# Designing a minibinder for 4-amino-4-deoxychorismate lyase

The target is 4-amino-4-deoxychorismate lyase from Tannerella.

Target sequence: MFLETIRIQDGHAHHVADHIDRMRRTALHFGFTAPALPADLDALVPHDLRTGIVRCRIVYDHTLREITFTPYRRRRLERLIAVDAGAMDYAFKYADRSPLERPNLQLSEADELLFVRGGYVTDTSYTNLILRRGQELFTPDTFLLDGTCRRRLLRAAQVRTAQVRLSDLPAYDELLLVNAMMPLGEALRLPVTSVVTDFFTFAP

Starting binder sequence: GETTTIIIIKEDGKVRGYLVVDDDGPPKLVLYGVDPETEQEILEELRELWEEIKDELSPEEVREALRELAEEKLEELEQ

Modelled complex:
Amino acid sequence: MFLETIRIQDGHAHHVADHIDRMRRTALHFGFTAPALPADLDALVPHDLRTGIVRCRIVYDHTLREITFTPYRRRRLERLIAVDAGAMDYAFKYADRSPLERPNLQLSEADELLFVRGGYVTDTSYTNLILRRGQELFTPDTFLLDGTCRRRLLRAAQVRTAQVRLSDLPAYDELLLVNAMMPLGEALRLPVTSVVTDFFTFAP
Amino acid sequence: GETTTIIIIKEDGKVRGYLVVDDDGPPKLVLYGVDPETEQEILEELRELWEEIKDELSPEEVREALRELAEEKLEELEQ
């Protein structure tokens, strides 16, 4: 089973076509036909959730399974904890998110994981990474998940791809964390010094 | 409540209807190709179960129990 996370703003779903495109790419890879989303997703938004930002979570496989609407609350992050991704596969947005978890690290609510593979930065557990150097924006080509927001930014030429080693981070001014719920103008912004390497080890 | 979940009800891989479950309200049910009286009877059974378990189980466990009962009732109609 797979997920899509769709931003609802003031009762209106954003970028639905990009989410349908990802569903079709996932279905093609795994050899099934992507299920149709309801033609009018906005009409399904509960009456009491038609103001502000709401997360619409779609669970699907060859059929549509669940649609969940939840008020969206932004996290306040202080640290990114660098960890080895190892052989983890999250190239598709699986409903099972356990590969993205590190329970032994006992993270606080202000902590988030930054996955590193072969010395290169990738994603956090729920965002793609954008790196700012002056007025230039870069995104790792070593991503784990090719997020819909990341793809839009590249199509619009708002960011360029880069190979970014963990050791390269001090050359950048700022990290911006993006996903479908947090587009570039609403990214979570952190100084590069927020990355903590004290827990970084190679996974077996 | 704060969270609303639409659960797709299936039989033999075919979509047969859906449940609407929010955090603190009774479930709602829509079944395709089922007469309204039968649909209402199944909904009443779902609401009786919900009243019994809503304060005893987690929201996820409540949703799973309601889905299972709805699917069981649909299987009984296909005999």
């Amino acid at each position: 089973m797979f997920l899509e996370t769709i931003r609802i703003q003031d009762g209106h779903a954003h970028h639905v076509a990009d989410h349908i495109d990802r569903m079709r790419r996932t279905a093609l890879h795994f050899g099934f036909t992507a299920p149709a989303l309801p033609a009018d997703l906005d009409a399904l938004v509960p009456h009491d959730l038609r103001t502000g930002i709401v997360r619409c979570r779609i669970v699907y496989d060859h059929t549509l399974r669940e649609i969940t609407f939840t008020p969206y609350r932004r996290r306040r992050l202080e640290r990114l904890i660098a960890v080895d991704a190892g052989a983890m596969d999250y190239a598709f947005k699986y409903a099972d998110r356990s590969p993205l978890e590190r329970p032994n690290l006992q993270l606080s609510e202000a902590d988030e994981l930054l996955f590193v593979r072969g010395g290169y930065v990738t994603d956090t557990s729920y965002t793609n990474l954008i790196l700012r150097r002056g007025q230039e924006l870069f995104t790792p080509d070593t991503f784990l998940l090719d997020g819909t927001c990341r793809r839009r930014l590249l199509r619009a030429a708002q960011v360029r791809t880069a190979q970014v080693r963990l050791s390269d981070l001090p050359a950048y001014d700022e990290l911006l964390l993006v996903n479908a719920m947090m587009p570039l103008g609403e990214a979570l912004r952190l100084p590069v010094t927020s990355v903590v390497t004290d827990f970084f080890t190679f996974a077996p | 409540g704060e969270t609303t979940t639409i659960i797709i009800i299936k039989e033999d891989g075919k979509v047969r209807g859906y449940l609407v479950v929010d955090d603190d309200g009774p479930p709602k049910l829509v079944l395709y190709g089922v007469d309204p009286e039968t649909e209402q009877e199944i909904l009443e059974e779902l609401r009786e179960l919900w009243e019994e378990i809503k304060d005893e189980l987690s929201p996820e466990e409540v949703r799973e129990a309601l889905r299972e009962l709805a699917e069981e009732k649909l299987e009984e109609l296909e005999q």

Nothing here has been measured in a laboratory: the structures and all effects on binding are computed predictions.

## The binder's first strand

What does the binder mutation T5L do? It is predicted to bind far worse than the starting design, our first reference. The binder's T5 rests against target E66 and hydrogen-bonds to target T68. Leucine has no hydroxyl for that bond, which may be why the variant has no reliable pose.

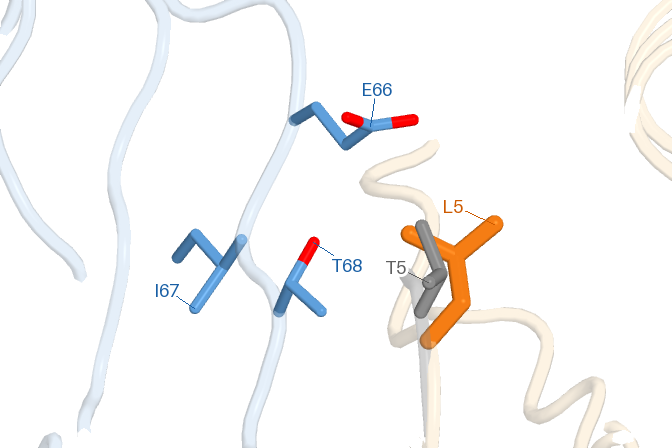
T5L is shown with the old side chain in gray, the new one in orange, and target E66, I67 and T68 in blue. Throughout, dashed lines are the polar contacts of just the one model drawn; some don't hold up in repeat predictions, and the text doesn't count them.

How about T5V, together with L69Q in the binder's second helix? The pair is expected to hurt badly, and its placement is uncertain. Valine keeps threonine's branched shape but cannot hydrogen-bond to target T68. Binder L69 has no consistent target contact, though replacing it could disturb the fold, so neither mutation can be blamed alone.

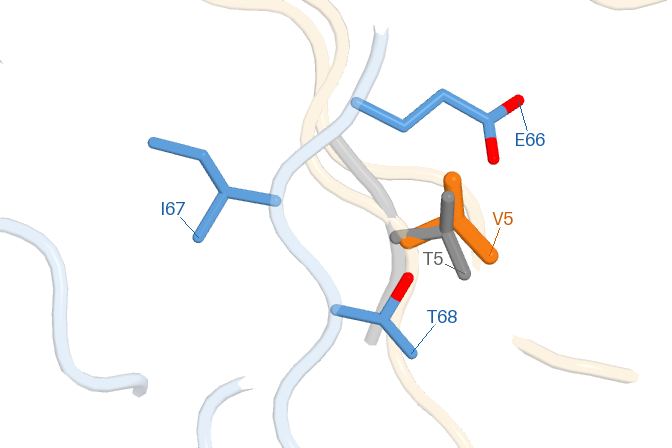
T5V appears beside target E66, I67 and T68.

What if the binder takes I6T and K10V? This is predicted to diminish binding. I6 originally packs against target L44 and pairs its backbone with target I67; T6 meets target P46 and F69 instead, as the strand slips by two residues. V10 gives up lysine's hydrogen bond to target T63 and only grazes target L64 and I67. Removing a positive charge near target R65 apparently does not compensate.

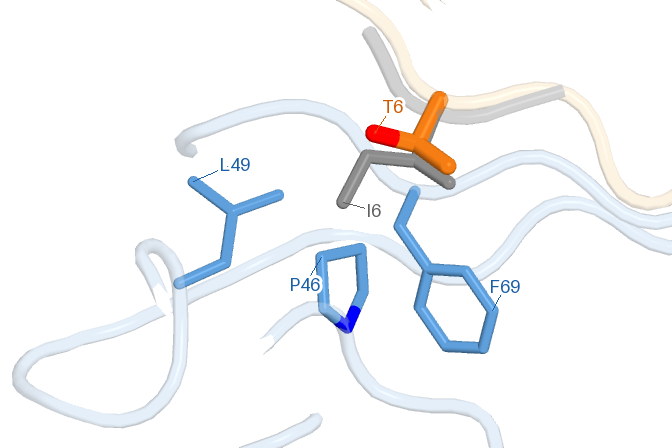
I6T is shown near target P46, L49 and F69, with the old binder laid onto the new pose.

And I6V alone? The variant is predicted to bind worse, with no dependable pose. Valine is just one carbon smaller, which suggests that the binder needs isoleucine's reach toward the hydrophobic target L44.

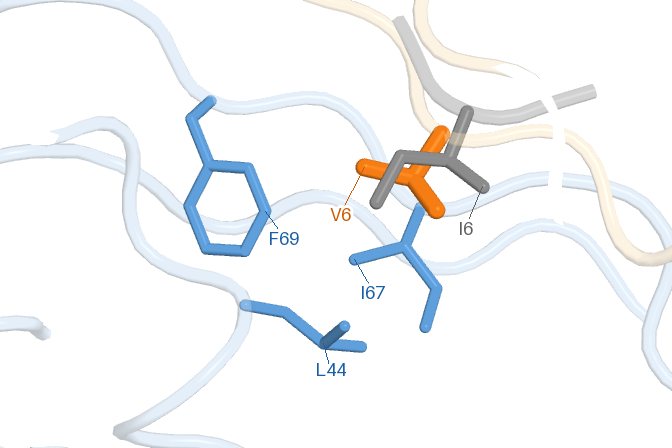
I6V is drawn with target L44, I67 and F69.

What does the same trim do farther along, as I8V? It is predicted to be harmless but no real gain, so the reference stays. Either side chain lies against target L64 and R65, and the backbone bond to R65 survives. The extra carbon seems dispensable here.

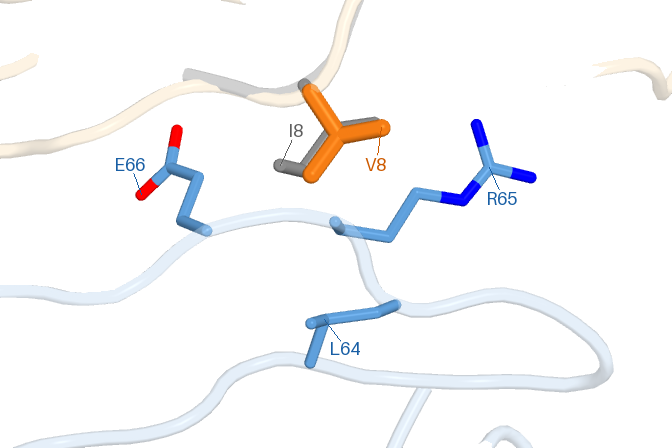
I8V sits beside target L64, R65 and E66.

How does the binder fare with E2L and T5W? They are predicted to diminish binding sharply, leaving no clear pose. E2 only brushes target L49, F69 and P71, while tryptophan puts a bulky ring where T5 bonds to target T68. That fits a preference for a small polar residue at this spot, although E2L may contribute.

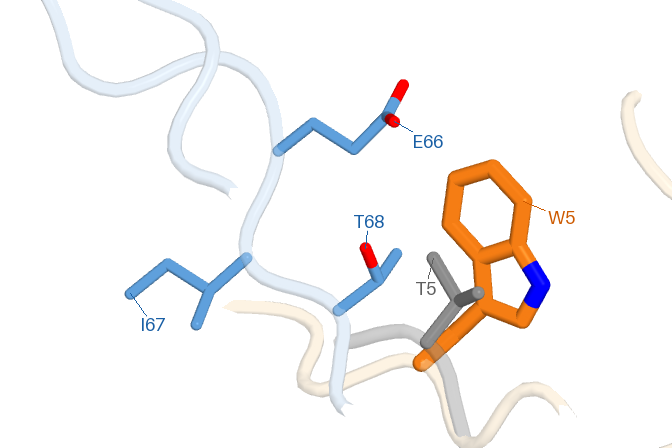
T5W is shown with target E66, I67 and T68.

## The loop and helix flanking the strand

What happens with G13E in a binder loop and P27S in its third strand? This variant is predicted to bind better and becomes the reference. Where glycine makes no lasting contact, E13 hydrogen-bonds to target H62. The binder's R63, in the second helix, also gains packing and a salt bridge with target E66. Position 27 has no steady contact before or after, but could act through the fold, so the credit belongs to the pair.

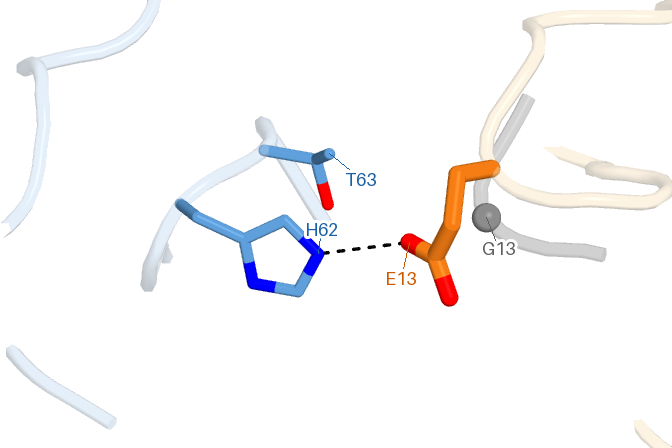
G13E appears with target H62 and T63.

What if the binder now takes R63V? The mutation is expected to hurt. Short, uncharged valine hardly reaches target E66, so the lost salt bridge and packing are the likely cause.

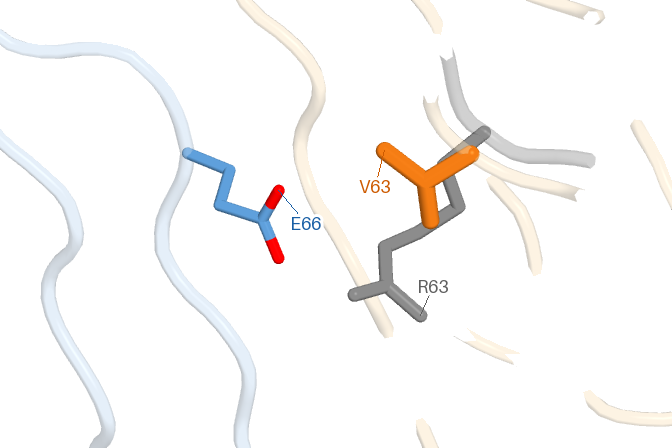
R63V is drawn opposite target E66.

## The strand pairing and its ends

How do the binder mutations I8E and E13D play out? Together they are predicted to be very harmful, and no trustworthy pose emerges. Glutamate brings a charge to where I8 packs against the nonpolar target L64, and aspartate may be too short to keep E13's bond to target H62. Either could be responsible.

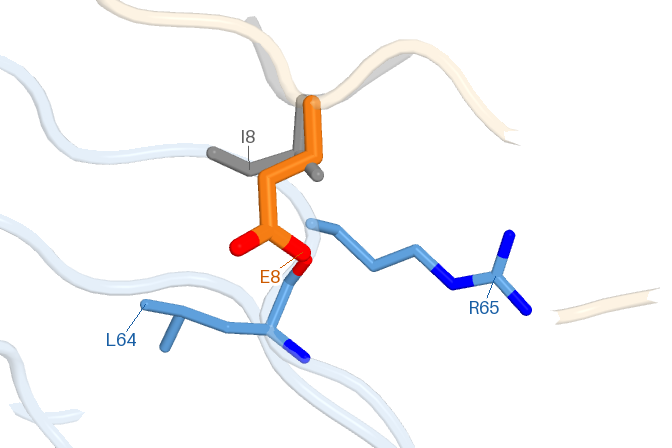
I8E is shown near target L64 and R65.

What about I9T, at a binder position with no stable target contact? It is predicted to boost binding and joins the reference. T9 itself only skims target T63 and R65, but the strand shifts by one residue. Binder T3 replaces T4 against target P46, T5 pairs with target I67, and I7 pairs with target R65. Binder E2 also gains packing against target T68 and a hydrogen bond to target T70. The benefit probably comes from this rearrangement.

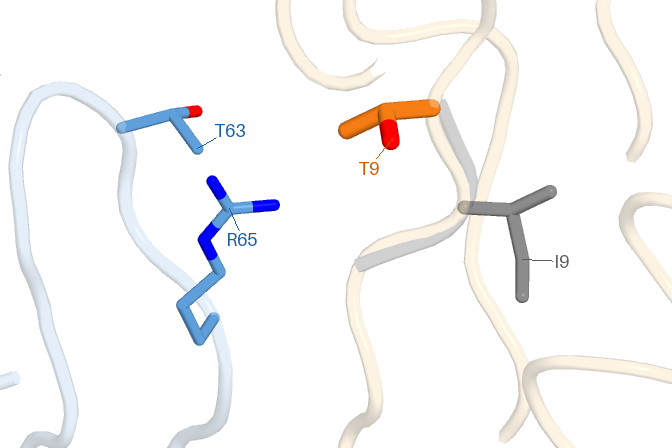
I9T is shown near target T63 and R65, with the old binder overlaid on the new pose.

In this arrangement, what do G1M and I7K do to the binder? It is predicted to bind much worse and cannot be placed with confidence. G1 lightly touches target L49, F69 and P71, whereas I7 packs against target L64 and R65. Lysine would plausibly suit neither the leucine nor the like-charged arginine, though its effect is not separated from G1M.

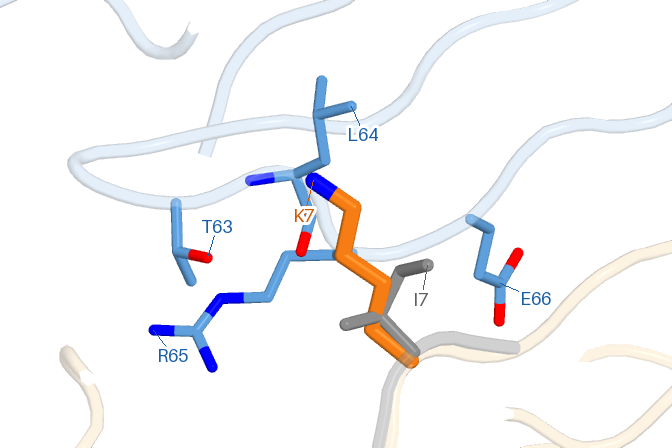
I7K appears with target T63, L64, R65 and E66, with the variant laid onto the earlier design's pose.

What happens when T5L returns, alongside A70V in the binder's second helix? The pair is expected to help, and both enter the reference. L5 keeps the backbone bond to target I67 and adds packing against target L44 and F69. Side chains alternate sides along a strand, so the earlier shift has given position 5 hydrophobic neighbours, which likely explains the reversal. Binder position 70 makes no regular target contact either way, but A70V may matter indirectly. Elsewhere, binder T9 and E13 settle against target T63, E13 also packs against target H62, and binder D12 loses its bonds to target H62 and R65.

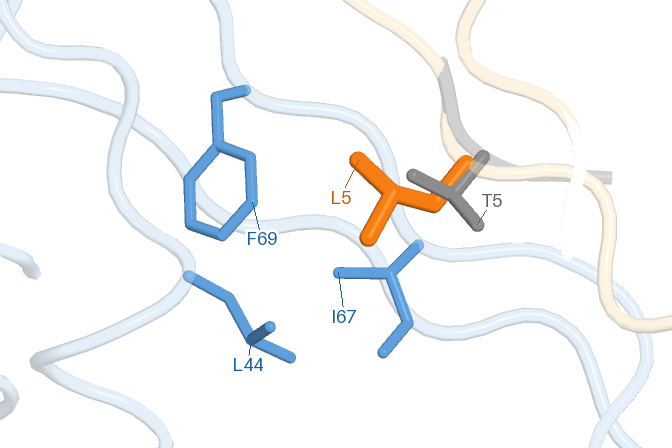
T5L is drawn with target L44, I67 and F69.

How does the binder respond to T4R with E13Q? They are predicted to diminish binding greatly. R4 keeps threonine's contacts with target E66 and T68 and adds a salt bridge to E66, but approaches the positive target R57. Q13 hydrogen-bonds to the backbone of target H62 and no longer packs against target T63. Binder E2 loses its hold on target T70, and binder R63 its packing against target E66. Repulsion and these losses may outweigh the new contacts.

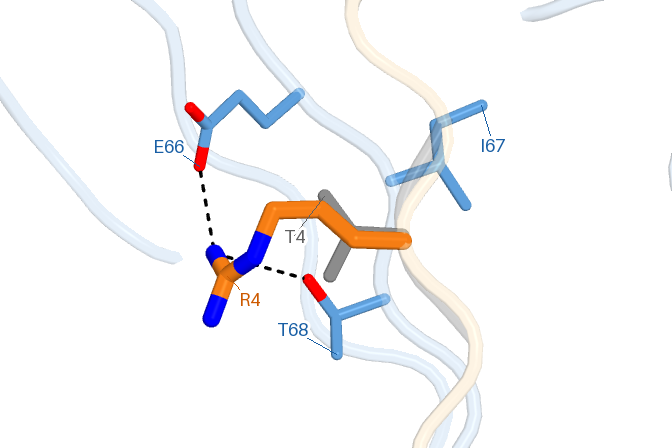
T4R is shown beside target E66, I67 and T68.

What about T3V with L5I? Predicted binding is about the same, and the reference stands. The binder's V3 preserves packing against target P46 and backbone pairing with target F69, so the hydroxyl seems unnecessary. I5 keeps its backbone bond to target I67 but loses leucine's packing against target L44 and F69. The contacts do not explain why this costs so little.

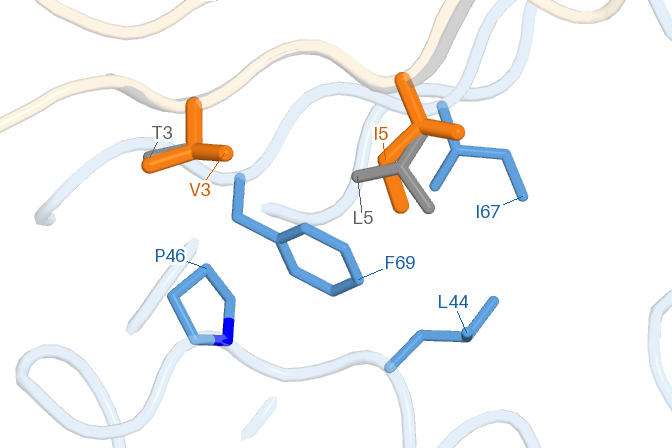
L5I and T3V appear with target L44, P46, I67 and F69.

And the binder mutation L5Q? It is predicted to be highly harmful. The backbone bond to target I67 remains, while packing against target L44 and F69 disappears. Because isoleucine loses that packing too, the likelier problem is a polar amide beside a hydrophobic patch.

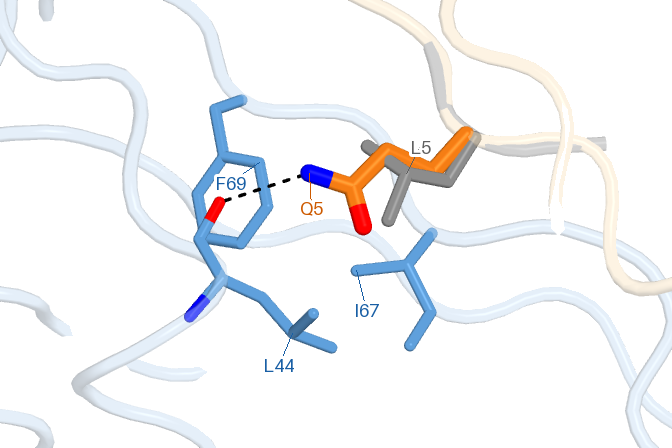
L5Q is drawn near target L44, I67 and F69.

## The interface as a whole

The best design carries T5L, I9T, G13E, P27S and A70V. It is predicted to bind far better than the start, with a confidently modelled interface.

Its sequence: GETTLIIITKEDEKVRGYLVVDDDGPSKLVLYGVDPETEQEILEELRELWEEIKDELSPEEVREALRELVEEKLEELEQ

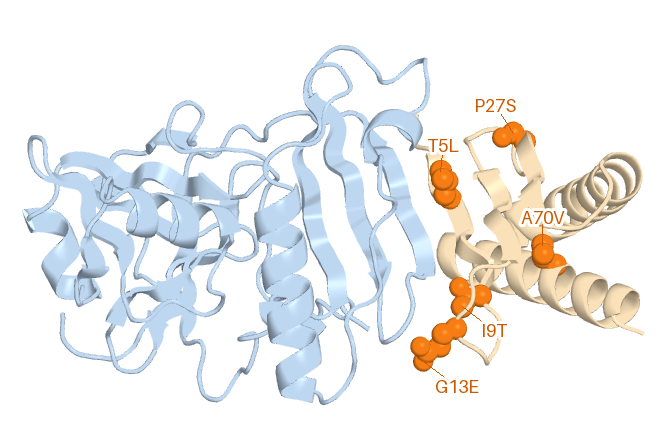
The whole complex shows the target in pale blue and the binder in pale orange, with side chains that differ from the start as orange spheres.

The predictions favor a binder strand whose backbone pairs with target F69, I67 and R65, here through positions 3, 5 and 7. Position 3 accepts a small branched residue against target P46. Position 5 favors leucine or isoleucine near target L44 and F69, and position 7 a nonpolar side chain against target L64.

Around this core, the favored binder residues are polar: T4 bonding to target T68, E2 to target T70, and R63 forming a salt bridge with target E66. Binder T9 and E13 cover the target's H62–T63 loop, and binder R67 bonds to the backbone of target R65.

The predictions argue against charges or amides facing the hydrophobic patches, replacing the threonine that bonds to target T68, and removing binder R63. These preferences follow the target surface a residue faces, so check how the strands line up before choosing a side chain.